# Mutations in a minibinder against a Spirochaetota arsenate reductase

The starting design is a 64-residue minibinder with two helices, set against arsenate reductase from Spirochaetota. All structures and effects described here come from a structural model and have not been verified by experiment.

Target: MIQIIGTKSCAQTRAAIRFLKERRADYQFVDLKERSLSKGELENIFSRIAPEECIDKDGRTYAKLGLEYKVYDAAEELDGNNLLFRTPILRSRGRVAIGYDEAFLKGEL

Starting design: NSSSKIEAQIERVIKKIKKSAKRLAEAIKNGGSEVMIKYEARYLMKLFKYLAELLEERARRRRQ

This is the structural model for those sequences.
């Protein structure tokens, strides 16, 4: 079962969910506005994708925290701020992708 | 006070350097992911660059 991590307001997150729904594939949606990622989830994600690559630098949270003007630890900031993540994050059986990734989604059919 | 502020910044950066260096050493020793090892090393480099800038600024202020 693939895990889709994102927000309902994210167009790419909705597109990933729609892709799976239309093909009647099982998935778990994790809403970053409702819960934080566990230590295990974060460790898995960061073992595949560098924490700096996981940050949505065009998002409101990045701007609000002023991260552009700081030397920061990306992993620590993401752990403390769910809405810093680029979305969706796609997780399945240890594999991870960020953004709408049709090849990844097809692999779950 | 700006002099007190820069000393506090230096101390905070030194603490972060110690923590980052420890994480990097442990990741290398214990076979941590290559992705995280590269990330930690690059973060540590940024910390040292920032420390150098703070020390240069402190030295400049001490000449006044």
């Amino acid at each position: 079962m693939i895990q889709i991590i994102g927000t309902k307001s994210c167009a790419q997150t909705r597109a990933a969910i729609r892709f799976l729904k239309e093909r009647r594939a099982d998935y778990q949606f994790v809403d970053l506005k409702e819960r934080s990622l566990s230590k295990g989830e974060l460790e898995n994600i960061f073992s595949r994708i560098a924490p700096e690559e996981c940050i949505d630098k065009d998002g409101r949270t990045y701007a609000k925290l002023g991260l552009e003007y700081k030397v920061y630890d990306a992993a620590e900031e993401l752990d403390g701020n769910n809405l810093l993540f680029r979305t969706p994050i796609l997780r399945s059986r240890g594999r991870v992708a960020i953004g709408y990734d049709e090849a990844f989604l097809k692999g779950e059919l | 006070n700006s002099s007190s502020k820069i000393e506090a910044q230096i101390e905070r950066v030194i603490k972060k350097i110690k923590k980052s260096a420890k994480r990097l050493a442990e990741a290398i020793k214990n076979g941590g992911s290559e992705v995280m090892i590269k990330y930690e090393a690059r973060y540590l480099m940024k910390l040292f660059k920032y420390l150098a800038e703070l020390l240069e600024e402190r030295a400049r202020r001490r000449r006044q």

The binder's second helix supplies most of the interface. Its Val35 and Met36, with Ser33 in the preceding loop, cover the target's Phe46 to Pro51. Further along, Tyr39, Tyr43 and Tyr50 follow the target's Val71 to Ala75. From the first helix, Arg23 forms a salt bridge with target Asp73.

Each round mutates the parent, meaning the best design so far, and is compared with it. All mutations are in the binder.

## Round 1: M36F+Y39W+Y50M

Met36 rests on target Phe46 and Pro51, and Tyr50 on target Val71. Tyr39 lies against the target's Pro51 and Ala74 and hydrogen-bonds to Asp73 and the Ala74 and Ala75 backbone. Computed binding goes down sharply, with no reliable placement of the binder. Larger side chains at both 36 and 39 may crowd the surface around target Pro51.

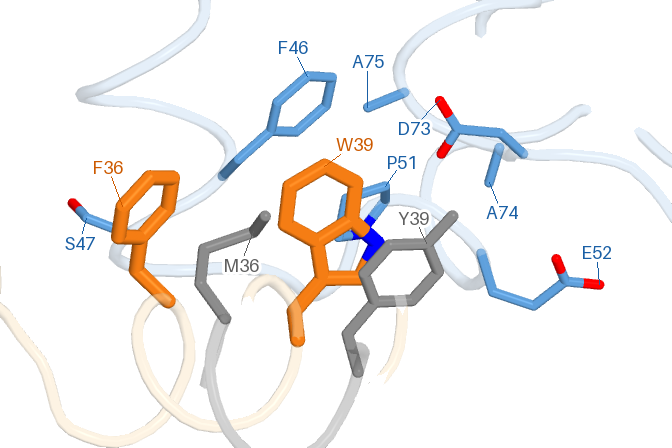
Y39W and M36F near target Phe46, Pro51 and Asp73 to Ala75, with old side chains gray, new ones orange and target residues blue. Here and below, any dashes link polar atoms that lie close in one sampled model; a bond that most other predictions lack is treated as absent in the text.

## Round 2: Y50F+E57L

Tyr50 touches target Val71, while Glu57 has no stable partner on the target. Predicted affinity is higher, and this variant becomes the parent. Phe50 keeps the contact, and Leu57 stays off the interface. Losing a hydroxyl may suit the nonpolar valine, but the helix-friendly leucine, which removes a negative charge, could also contribute.

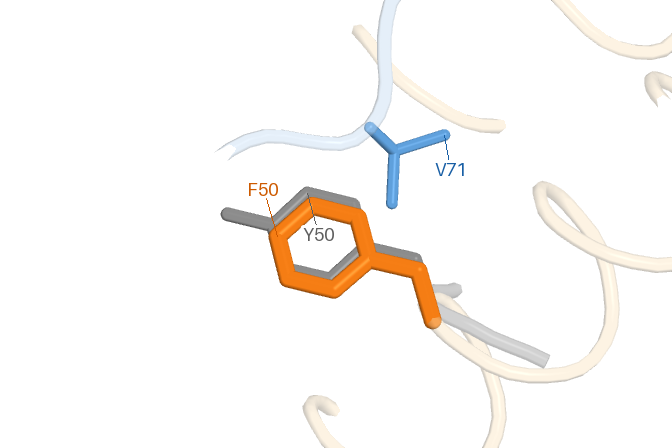
Y50F beside target Val71.

## Round 3: E7D+V35P

Glu7 makes no lasting target contact, whereas Val35 sits against target Ser47 to Ala50. The predicted effect is strongly negative, and the binder's position becomes uncertain. Proline lacks a backbone NH and may distort the helix at this contact, although aspartate is also a poorer helix former than glutamate.

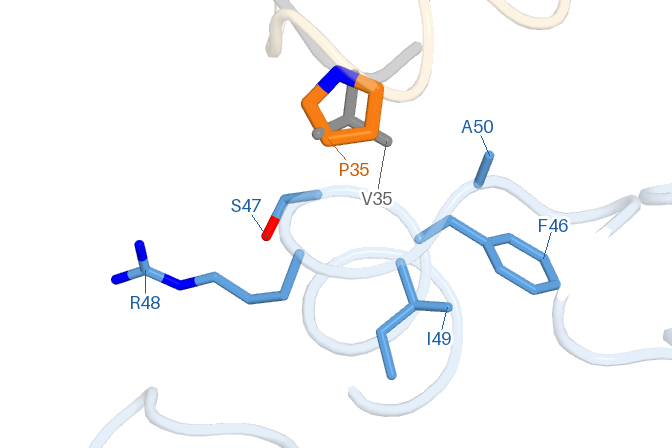
V35P beside target Phe46 to Ala50.

## Round 4: M36F+Y43F+K46R

Met36 contacts target Phe46 and Pro51, Tyr43 meets target Tyr72 and Asp73, and Lys46 grazes target Glu52 and Val71. Predicted binding is weaker.

Phe43 keeps the tyrosine's partners, but Phe36 only brushes target Phe46, and Arg46 holds no contact. Binder Val35 loses target Arg48, and Tyr39 loses its hydrogen bond to target Asp73. New contacts, from Lys19 to target Glu76 and from Tyr39 to target Ala50, apparently fail to compensate. The rigid ring at 36 may fit less well than methionine.

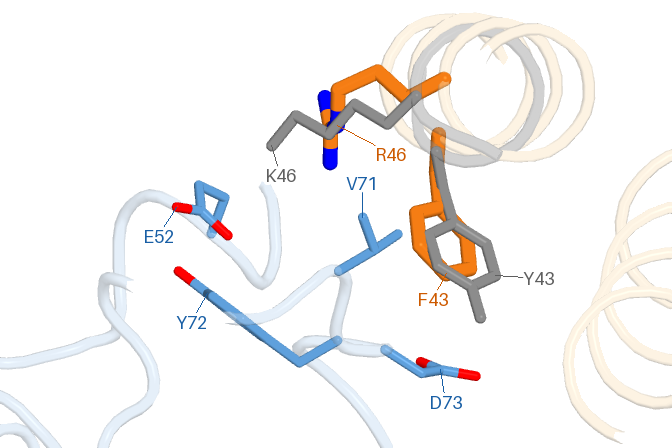
Y43F and K46R near target Glu52 and Val71 to Asp73.

## Round 5: L47M

In the parent, Leu47 lies against target Val71. Computed binding drops steeply, and the model finds no dependable arrangement for the complex. Methionine is also hydrophobic, so this single mutation suggests that leucine's branched shape matters, either against the valine or within the binder's own fold.

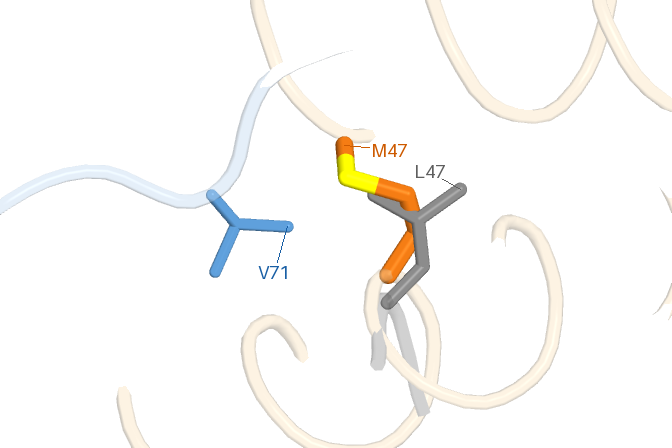
L47M beside target Val71.

## Round 6: R23D+L47E+F50N

Arg23 pairs with target Asp73, while Leu47 and Phe50 share target Val71. Predicted affinity is much lower, and no binding mode is well defined. Asp23 would put like charges together, and Glu47 and Asn50 would bring polar groups to a nonpolar contact. Any of these could be responsible.

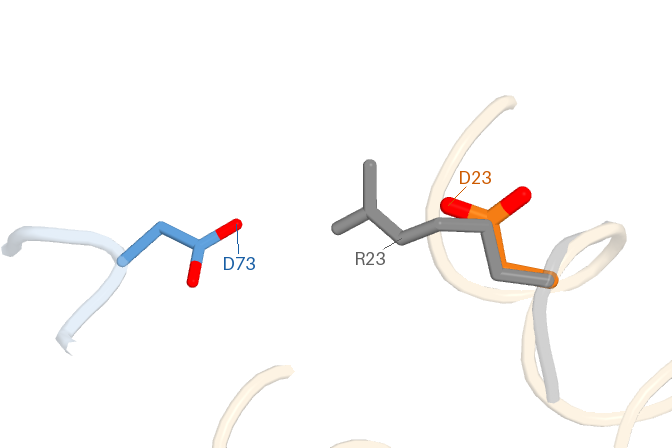
R23D near target Asp73, with the variant overlaid on the parent's pose.

## Round 7: R23Y+Y43H+L47K

The original residues are Arg23, bridged to target Asp73, Tyr43, against target Tyr72 and Asp73, and Leu47, against target Val71. Predicted binding is far weaker, with the binder's placement unresolved. Tyrosine cannot form the salt bridge, and lysine brings charge to the valine. The histidine's share cannot be separated.

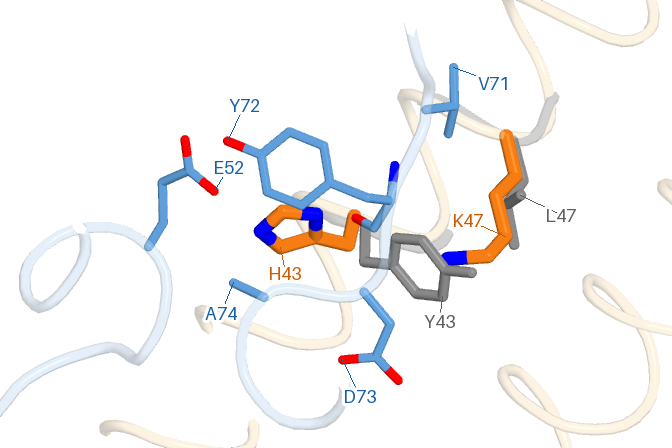
Y43H and L47K near target Glu52 and Val71 to Ala74, overlaid on the parent's pose.

## Round 8: V35L+Y39Q+Y43F

Val35 covers target Ser47 to Ala50, and Tyr43 meets target Tyr72 and Asp73. Tyr39 touches the target's Pro51 and Ala74 and hydrogen-bonds to Asp73 and the Ala74 backbone. The predicted effect is heavily negative, leaving no trustworthy pose. Phe43 kept its contacts in round 4, so the lost ring at 39 or the extra bulk at 35 is the likelier cause.

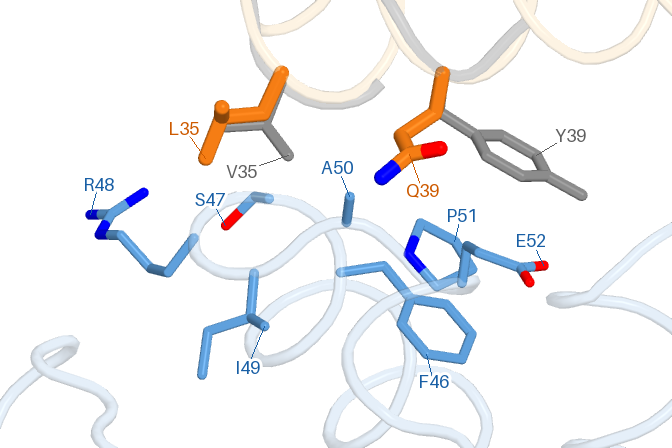
Y39Q and V35L near target Phe46 to Glu52, overlaid on the parent's pose.

## Round 9: E40R

Glu40 has no persistent contact with the target. Computed binding goes up, and the mutation is carried forward. Arg40 has no steady partner either, but binder Lys19 and Arg23 gain salt bridges to target Glu76, and Tyr39 reaches target Glu52. Reversing the charge probably makes the binder a better electrostatic match for this acidic surface.

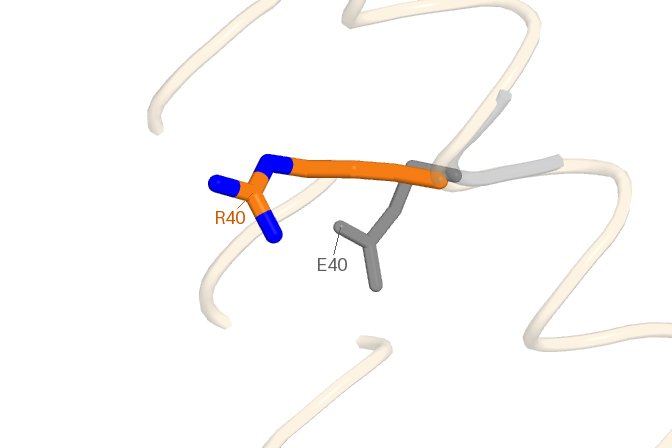
E40R, with no target residue near enough to be drawn.

## Round 10: L47D

Leu47 still rests on target Val71. Predicted affinity is far lower, and the binder has no settled position. Aspartate is short, charged and costly to remove from water, so it likely cannot replace leucine's close nonpolar fit.

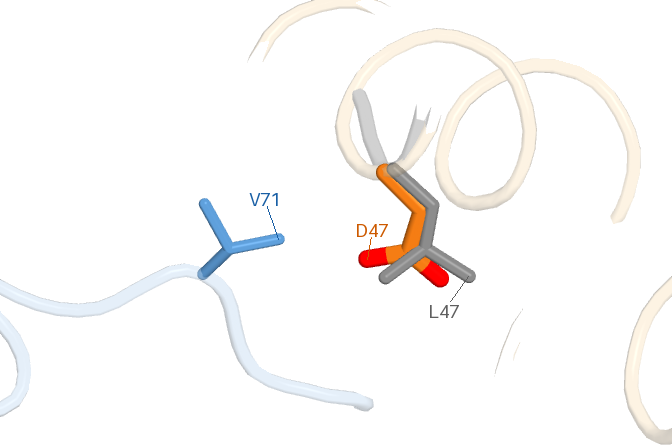
L47D beside target Val71, overlaid on the parent's pose.

## Round 11: F50V

Phe50 also contacts target Val71. Predicted binding is essentially unchanged, and the parent stays. Val50 keeps the contact, suggesting that a smaller nonpolar group is enough here. The parent's salt bridge from Arg42 to target Glu52 disappears without an evident net cost.

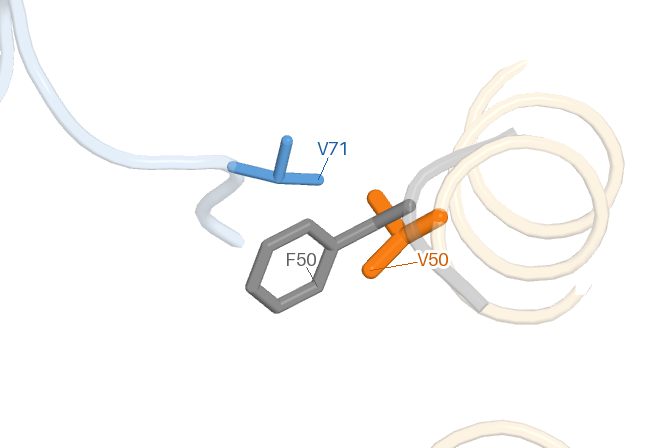
F50V beside target Val71.

## Round 12: R42F+L47Y

Arg42 pairs with target Glu52, and Leu47 adjoins target Val71. Computed binding falls a long way, and the model cannot place the binder with certainty. Phenylalanine removes a positive charge, while tyrosine may be too bulky for a position where even methionine fared badly.

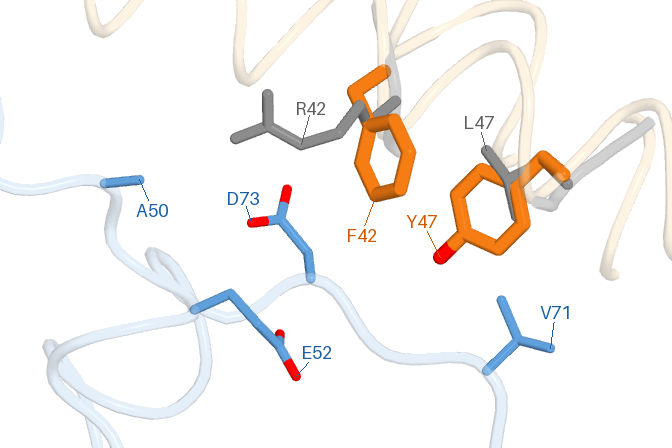
L47Y and R42F near target Ala50, Glu52, Val71 and Asp73.

## Round 13: R42E+Y43Q

Arg42 bridges to target Glu52, and Tyr43 lies over target Tyr72 and Asp73. The predicted effect is negative and large.

Glu42 makes no stable contact, and Tyr39 loses target Glu52. Gln43 still touches target Asp73 and hydrogen-bonds to the Tyr72 backbone, while Arg40 gains a salt bridge to target Asp73. Repulsion between binder Glu42 and target Glu52 may outweigh these gains, though a polar residue at 43 could also be costly.

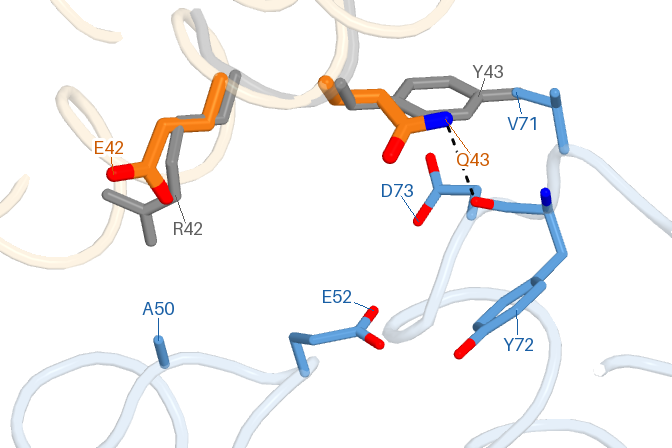
Y43Q and R42E near target Ala50, Glu52 and Val71 to Asp73.

## Round 14: S33P+Y43L+R61V

Ser33 touches target Ser47, Tyr43 contacts target Tyr72 and Asp73, and Arg61 has no regular target partner. Predicted binding is stronger, making this the new parent.

Pro33 keeps target Ser47, Leu43 retains only target Asp73, and Val61 remains off the interface. Arg40 now pairs with target Asp73, as it did with Gln43, so a smaller residue at 43 may give it room. Proline could also stiffen the loop, but no mutation is tested alone.

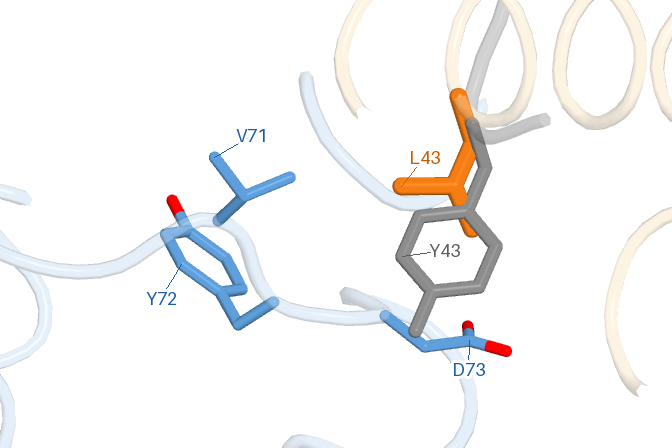
Y43L beside target Val71 to Asp73.

## Round 15: K16R+M36I+Y39F

Lys16 skims target Val71, and Met36 rests on target Phe46 and Pro51. Tyr39 contacts the target's Pro51, Glu52 and Ala74, with hydrogen bonds to Asp73 and the Ala74 backbone. Predicted affinity is higher, and all three mutations are kept.

Arg16 hydrogen-bonds to the target's Val71 backbone, Ile36 touches only target Phe46, and Val35 loses target Ile49. Phe39 gives up the hydrogen bonds but keeps the tyrosine's packing and adds target Ala75. The ring therefore seems to matter more than the hydroxyl, although the gain belongs to the combination.

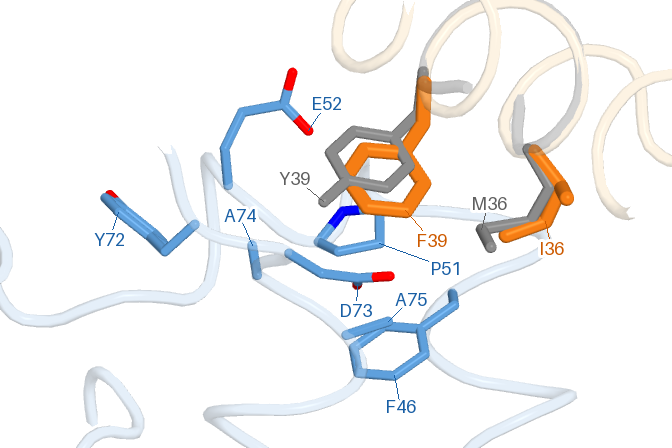
Y39F and M36I near target Phe46, Pro51, Glu52 and Tyr72 to Ala75.

## Round 16: R16Q+P33Y+R42M

Arg16 bonds to the target's Val71 backbone, Pro33 touches target Ser47, and Arg42 pairs with target Glu52. Computed binding goes down substantially.

Gln16 and Tyr33 preserve their predecessors' contacts, but Met42 has no steady partner, and Phe39 trades target Glu52 for Asp73. Since the Arg42 bridge vanished harmlessly in round 11, the cause may instead be the removal of two positive charges or a more flexible loop.

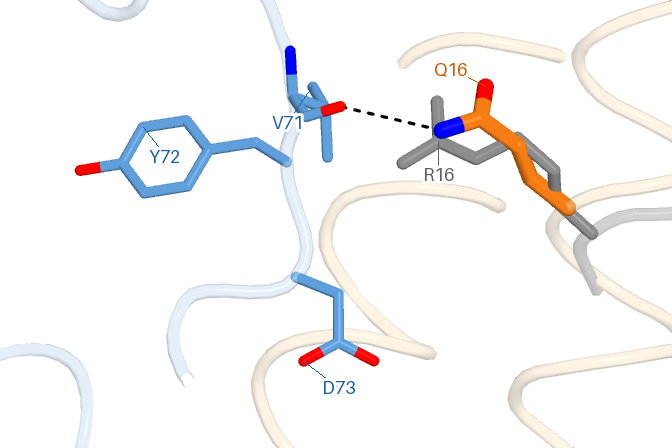
R16Q near target Val71 to Asp73.

## The final design and what the target favors

The best design comes from round 15 and carries K16R+S33P+M36I+Y39F+E40R+Y43L+Y50F+E57L+R61V. Its predicted binding is far stronger than the starting design's, and its interface is modelled with confidence.

Final design: NSSSKIEAQIERVIKRIKKSAKRLAEAIKNGGPEVIIKFRARLLMKLFKFLAELLELRARVRRQ

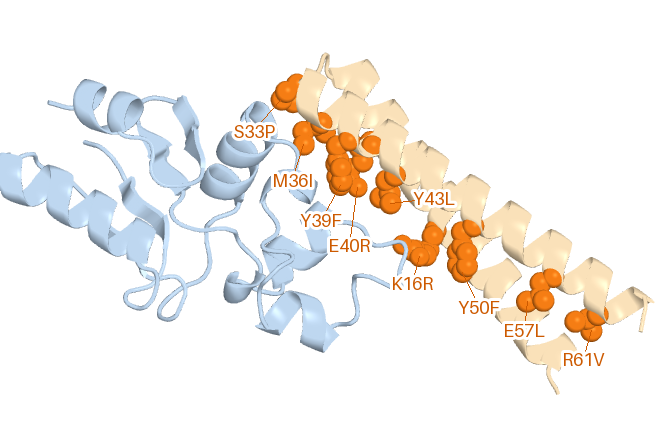
The final complex, with the target pale blue, the binder pale orange and side chains that differ from the start as orange spheres.

The predictions favor a nonpolar strip along the binder's second helix. Leu47, against target Val71, looks especially sensitive: every variant replacing it has much weaker predicted binding. Position 50 accepts phenylalanine or valine. The best design places Phe39 over the target's Pro51, Glu52, Ala74 and Ala75, with Leu43 beside target Asp73. Compact Pro33, Val35 and Ile36 cover the target's Phe46, Ser47 and Ala50.

Around this strip, the predictions favor positive charge. Lys19, Arg23, Arg40 and Arg42 meet the target's Glu52, Asp73 and Glu76, and Arg16 reaches its Val71 backbone. Of these positions, only 40 has its benefit isolated by a single mutation.

The predictions argue against replacing Leu47 and against acidic residues facing the target's carboxylates. With less certainty, because these mutations came in combinations, they also disfavor losing Arg23 or Arg42, proline or leucine at 35, phenylalanine at 36, and tryptophan or glutamine at 39.